Student: The target is a DUF2794 domain-containing protein from Alphaproteobacteria: MGVVPFPQRKDAQVGFDRAELARILDLYGRMVAAGHWRDYAIELGREAAVFSAFRRTAERPEIRVEKRPALRQRQGMWALVGEAGAVLKRGHDLGPVLAPVERRLMKLVEE

The starting binder is an antibody Fv: VH: QVQLQESGPGLVKPSQTLSLTCSFSGFPLNHPLISLGWIRQPSGKGLEWLAYINVKDNKSYNPSLKSRLTISKDTSKNQVSLKITSVTAADTAVYFCARSFSNIVFYWGQGTLVTVSS VL: DIQMTQSTSSLSASVGDRVTITCRASQRITDYLAWYQQKPGKAVKLLIYYAYILRSGVPSRFSGSGSGTDYTLTISSLQQEDFATYFCQQALSTPLTFGQGTKLEIK

Structure prediction before any mutation:
Amino acid sequence: MGVVPFPQRKDAQVGFDRAELARILDLYGRMVAAGHWRDYAIELGREAAVFSAFRRTAERPEIRVEKRPALRQRQGMWALVGEAGAVLKRGHDLGPVLAPVERRLMKLVEE
Amino acid sequence: QVQLQESGPGLVKPSQTLSLTCSFSGFPLNHPLISLGWIRQPSGKGLEWLAYINVKDNKSYNPSLKSRLTISKDTSKNQVSLKITSVTAADTAVYFCARSFSNIVFYWGQGTLVTVSS
Amino acid sequence: DIQMTQSTSSLSASVGDRVTITCRASQRITDYLAWYQQKPGKAVKLLIYYAYILRSGVPSRFSGSGSGTDYTLTISSLQQEDFATYFCQQALSTPLTFGQGTKLEIK
């Protein structure tokens, strides 16, 4: 609980909070169980935190989940980015931004 | 297409064991994220989850009833079964077979009414 | 255990109305929530999963919203076939639990 009210802090890294990361890792784990992803990486920077999911270890990521707080009051701080770099979904809340991956997983599980 | 069909006794006397069978078709039970199980609804009341079983025979039970519940599957017959021991009038309900994906029910059977009465 | 509360047990509305049904969890469920429709004599249907994703084949007038502990199902323009009972369900942890239901009736 307890988000410290935010005056600007210099040199702070962007990170995923516990609930955000748990949500992303739950989806990642389900995609692994479906046989589609094998690896992930997390990159924390001054402007963004990025979760990348990989079909194979040595390839470019199939998707990236990006958190950019500076966009919170504009298009929203969350983005889902595809393999070719296109923004597949952007928004203010994490859940809706993950929906394309949830739908893909559902299709993979349905016969 | 996915189909779930419940079969039950209709009427059971108190203290007896209630046995239910769900026959399923239109899918193989072979995906680790899919579970089959049971949800019940007493007349005029809400839904109560009872138990799930998956392809690896992992079982989960509602802890409020777990000493009385047994879930099992027979993949050769495409069936999932539930037993409830020592029934009382409180076990009178419509019983639904359910196919879930990650704890969300994507397919429900039509339901079968079981009445516990002397 | 996570308790799910639908504060309204019955709601009257007319065809064409915008209808909102609410559901509250006793603790944060982080979008692990489903909405179901139940009609007499018919199988229960999943409408919405993960709070906001519309099940394939469900009309677009249905939508889900909310976060944390508070969630909402909205029907934007009520149709004759939408008169039913609606349940929410948390999918975060066992025991899996449902709201007590909201019956939507013709005014």

Where does it sit?

Tutor: On a helical surface formed mainly by target residues 22–34 and 95–110. Binder residues carry H: or L: for the heavy or light chain, numbered sequentially along each; target residues have no prefix. All structures and outcomes here are computed, not measured.

Student: Framework residue L:Tyr49 grazes Arg103 and Met106. Would switching to L:p.Tyr49Val improve our hit?

Tutor: No, it's predicted to be a lateral change. Valine rests against Met106, while L:Tyr50 loses its packing against Arg30, so gain and loss may cancel.

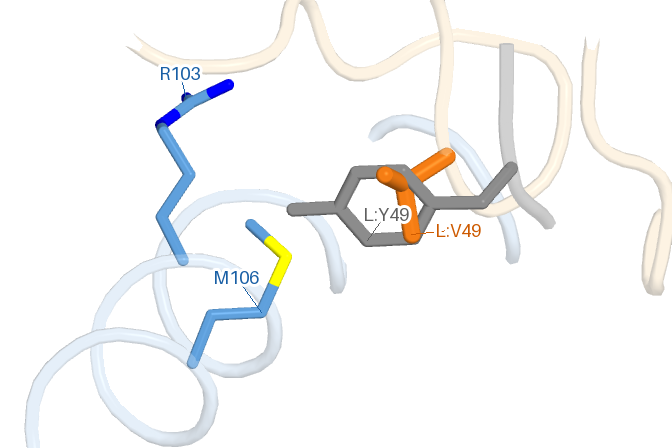
L:p.Tyr49Val beside Arg103 and Met106, with the old side chain gray, the new one orange and target residues blue. Here and below, any dashes link polar atoms that lie close in one sampled model; the discussion ignores those that don't recur across predictions.

Student: H:Tyr107, in CDR-H3, hydrogen-bonds to Glu110. Should the H:p.Tyr107Phe variant bind worse than the best design so far?

Tutor: No, it's expected to bind about the same. Lacking the hydroxyl, phenylalanine only brushes Glu110, which suggests that the bond contributes little.

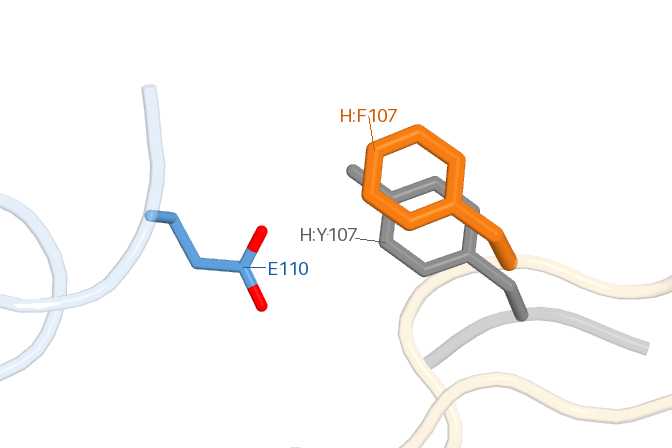
H:p.Tyr107Phe beside target Glu110.

Student: L:Ile53, in CDR-L2, nestles against Ala99, Glu102 and Arg103. Does binding survive L:p.Ile53Trp intact?

Tutor: No, predicted binding weakens greatly. No reliable pose emerges, so the new contacts are unknown; the indole is probably too bulky here.

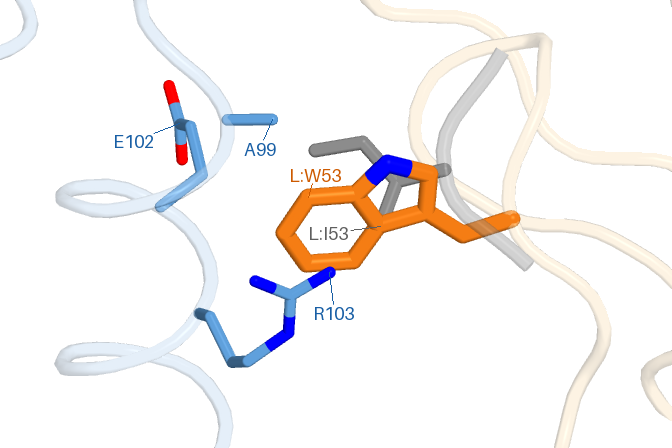
L:p.Ile53Trp with target Ala99, Glu102 and Arg103.

Student: Returning to H:Tyr107 and its bond to Glu110, does H:p.Tyr107Glu do anything to binding at all?

Tutor: Not really, it's modelled as neutral. Glutamate makes no lasting target contact, again suggesting that this tyrosine is dispensable.

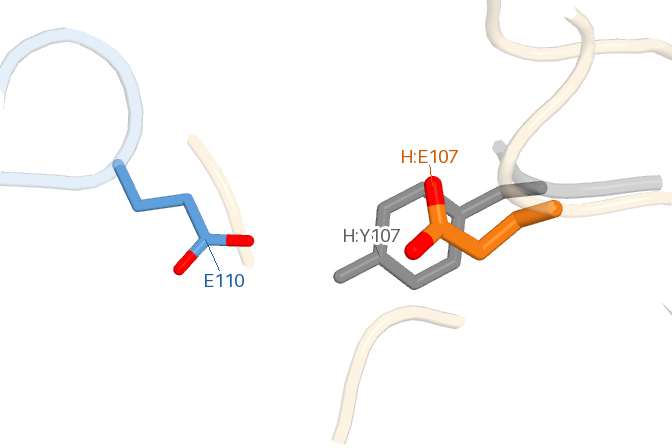
H:p.Tyr107Glu with target Glu110.

Student: H:Leu33, in CDR-H1, lies against Arg30 and Ala33. Could H:p.Leu33Thr cost the binder some grip?

Tutor: Yes, the predicted grip loosens. Threonine only skims Arg30, Ala33 and Val109. Shorter and more polar, it probably cannot replace leucine's hydrophobic packing.

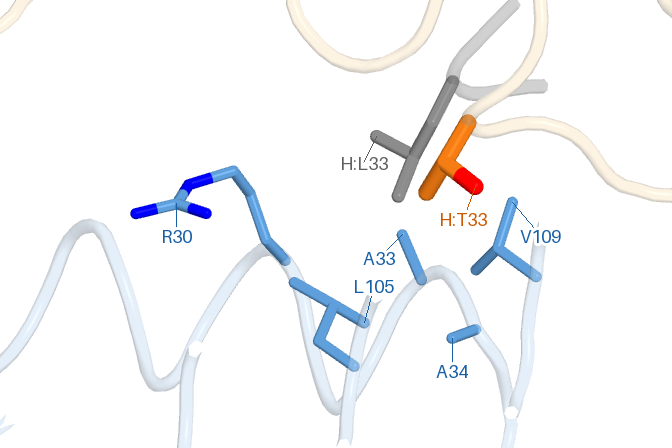
H:p.Leu33Thr among target Arg30, Ala33, Ala34, Leu105 and Val109.

Student: Given L:Tyr49's light contact with Arg103 and Met106, is L:p.Tyr49Asn something I'd regret ordering?

Tutor: Not really; computed binding is about unchanged. Asparagine grazes Met106. L:Asp31 gains a salt bridge to Arg23, perhaps offsetting the loss of L:Tyr50's hold on Arg30 and L:Tyr32's packing against Asp26.

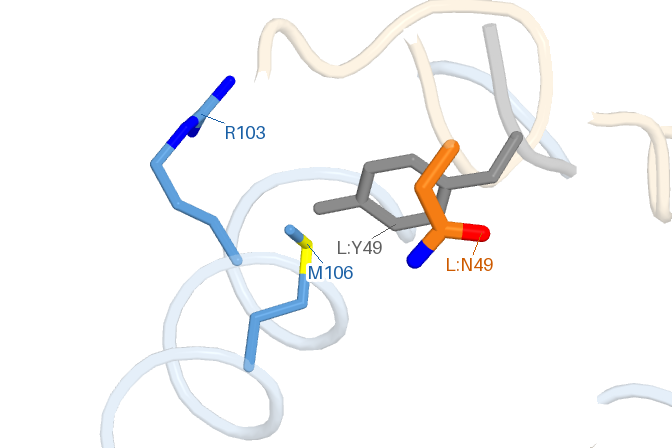
L:p.Tyr49Asn beside target Arg103 and Met106.

Student: H:Pro32, in CDR-H1, just reaches Ala33. Would swapping in H:p.Pro32Met improve our hit?

Tutor: No, the prediction is a sideways move. Methionine settles against Ala33, but covering so small a side chain may hardly repay immobilizing a flexible one.

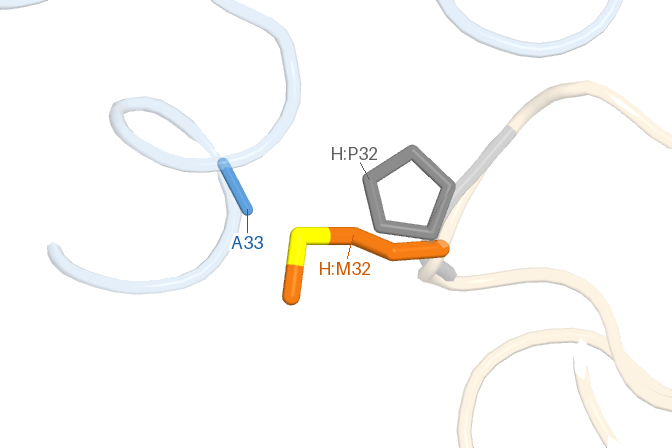
H:p.Pro32Met beside target Ala33.

Student: L:Thr30, in CDR-L1, brushes Ala19 and Arg23. We're deciding what to keep, so should L:p.Thr30Tyr bind worse?

Tutor: No, it's predicted to roughly match the best design so far. Tyrosine leans on Ala19, a contact probably too peripheral to matter.

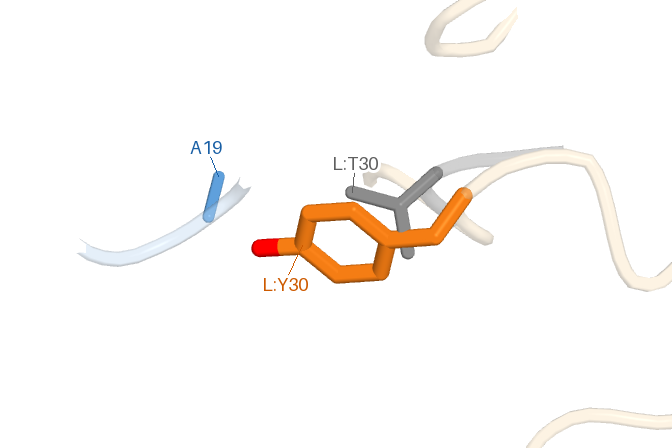
L:p.Thr30Tyr beside target Ala19.

Student: L:Tyr32, also in CDR-L1, packs against Arg23 and Asp26 and hydrogen-bonds to the latter. Does binding survive L:p.Tyr32His?

Tutor: Yes, intact in the prediction. Histidine keeps the hydrogen bond but loses the packing. In possible compensation, L:Asp31 forms a salt bridge with Arg23 and L:Tyr49 settles onto Met106. The starting design remains our reference.

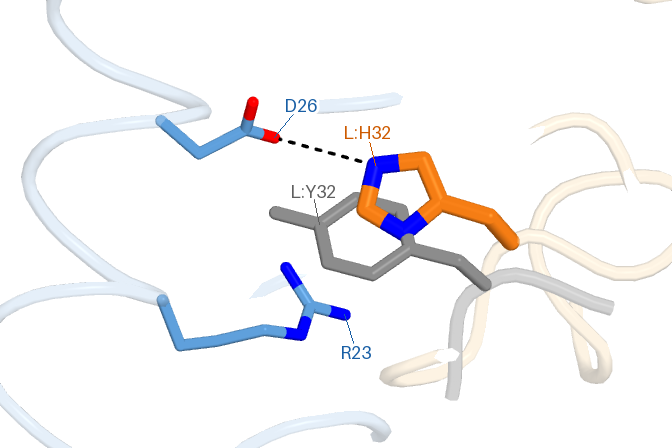
L:p.Tyr32His with target Arg23 and Asp26.

Student: L:Tyr52, in CDR-L2, covers Gly95 and Pro96. Does L:p.Tyr52Ser do anything to binding?

Tutor: Yes, it strengthens predicted binding and is carried forward. Serine scarcely reaches Pro96, while L:Asp31 gains the Arg23 salt bridge. That bridge also appears in neutral variants, so the contacts alone don't explain the gain. Perhaps removing the ring lets the binder sit more comfortably.

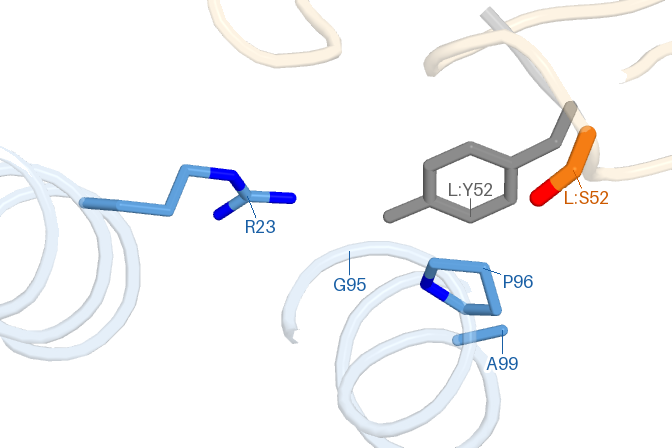
L:p.Tyr52Ser with target Arg23, Gly95, Pro96 and Ala99.

Student: In the same loop, L:Tyr50 hydrogen-bonds to Arg30 and presses against both it and Glu102. Could L:p.Tyr50Glu cost some grip?

Tutor: Yes, the modelled grip loosens sharply, leaving no trustworthy pose to inspect. Glutamate might seem a partner for Arg30, but it removes the aromatic surface and may repel Glu102.

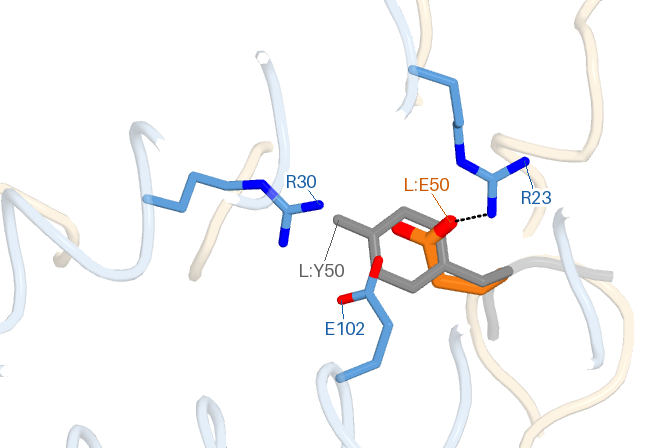
L:p.Tyr50Glu with target Arg23, Arg30 and Glu102.

Student: H:Phe106, in CDR-H3, rests on the target's Met106. Would I regret ordering H:p.Phe106Val?

Tutor: No, predicted binding improves greatly, making this the best design so far. Valine still packs against Met106. H:Arg99 trades its Glu110 salt bridge for a hydrogen bond to Val109's backbone, and L:Arg55 now pairs with Glu110. L:Tyr50 gains packing against Arg23, while H:His31 loses it against Val109. The smaller side chain probably lets its neighbors rearrange while preserving the hydrophobic contact.

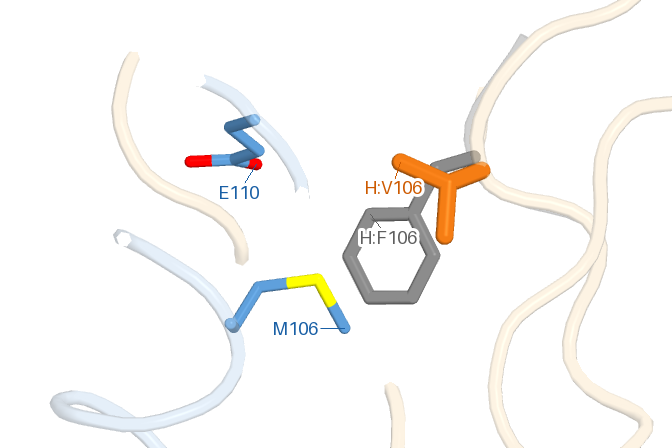
H:p.Phe106Val beside target Met106 and Glu110.

Student: In that design, L:Tyr49 sits against Met106. Would switching to L:p.Tyr49Trp improve our hit?

Tutor: No, it's a predicted setback. Tryptophan contacts Glu102, Arg103 and Met106, but L:Asp31 loses packing against Arg23. Since valine and asparagine are tolerated in the starting design, the extra bulk may be shifting the light chain.

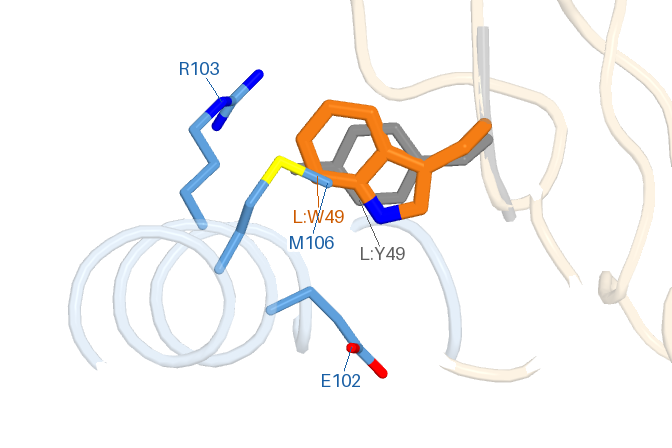
L:p.Tyr49Trp with target Glu102, Arg103 and Met106.

Student: L:Ile53 still meets Ala99, Glu102 and Arg103. Should the L:p.Ile53Phe variant bind worse than the best design so far?

Tutor: Yes, it's expected to bind worse. Phenylalanine keeps Ala99 and Arg103 but loses Glu102, and L:Asp31 and L:Tyr32 let go of Arg23. New heavy-chain contacts with Ala33, Glu102 and Met106 apparently don't compensate. As with tryptophan here, an aromatic ring seems to fit poorly.

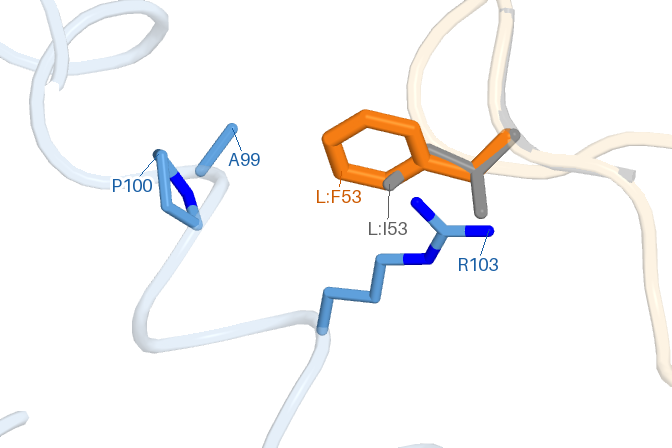
L:p.Ile53Phe with target Ala99, Pro100 and Arg103, the old binder overlaid on the new pose.

Student: H:Phe101, in CDR-H3, lies against Arg30, Leu105, Met106 and Val109. Does binding survive the substitution H:p.Phe101Tyr intact?

Tutor: Yes, and it's predicted to improve, so the substitution stays. Tyrosine gives up Leu105, keeps the other packing and hydrogen-bonds to Arg30. Its hydroxyl probably suits this border between hydrophobic and charged surface.

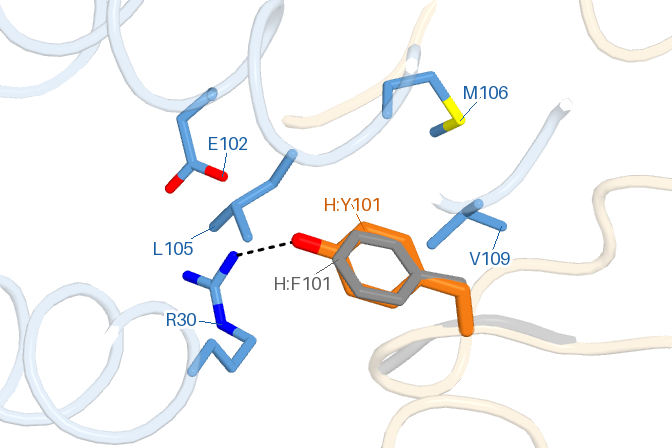
H:p.Phe101Tyr among target Arg30, Glu102, Leu105, Met106 and Val109.

Student: Which design is best overall?

Tutor: The one combining L:p.Tyr52Ser, H:p.Phe106Val and H:p.Phe101Tyr. It has a confidently modelled interface and is predicted to bind far better than the start: VH: QVQLQESGPGLVKPSQTLSLTCSFSGFPLNHPLISLGWIRQPSGKGLEWLAYINVKDNKSYNPSLKSRLTISKDTSKNQVSLKITSVTAADTAVYFCARSYSNIVVYWGQGTLVTVSS VL: DIQMTQSTSSLSASVGDRVTITCRASQRITDYLAWYQQKPGKAVKLLIYYASILRSGVPSRFSGSGSGTDYTLTISSLQQEDFATYFCQQALSTPLTFGQGTKLEIK

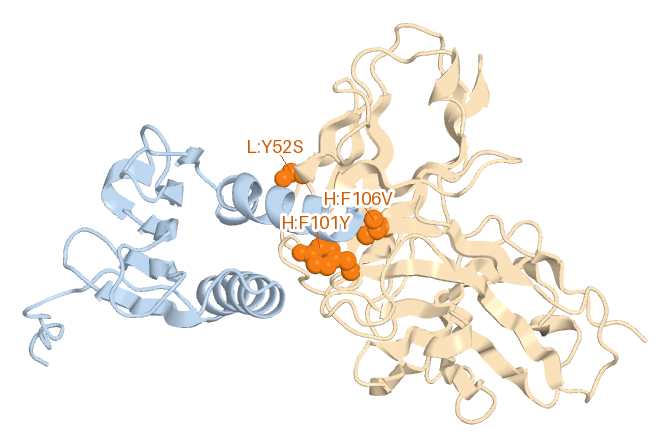
The final complex, with the target pale blue, the binder pale orange and side chains differing from the start as orange spheres.

Student: What does this target want from a binder?

Tutor: The predictions favor well-fitted hydrophobic cover for Met106 and Val109: compact valine at H:106, leucine at H:33, and tyrosine at H:101, which also bonds to Arg30. On the light chain, they favor aromatic L:Tyr50 against Arg30 and Glu102, branched aliphatic L:Ile53, and small L:Ser52. Around this core, the modelled interface pairs L:Asp31 with Arg23, L:Tyr32 with Asp26 and L:Arg55 with Glu110.

H:32, H:107, L:30 and L:32 tolerate the substitutions tried. The predictions argue against aromatic rings at L:53, tryptophan at L:49, glutamate at L:50 and short, polar threonine at H:33.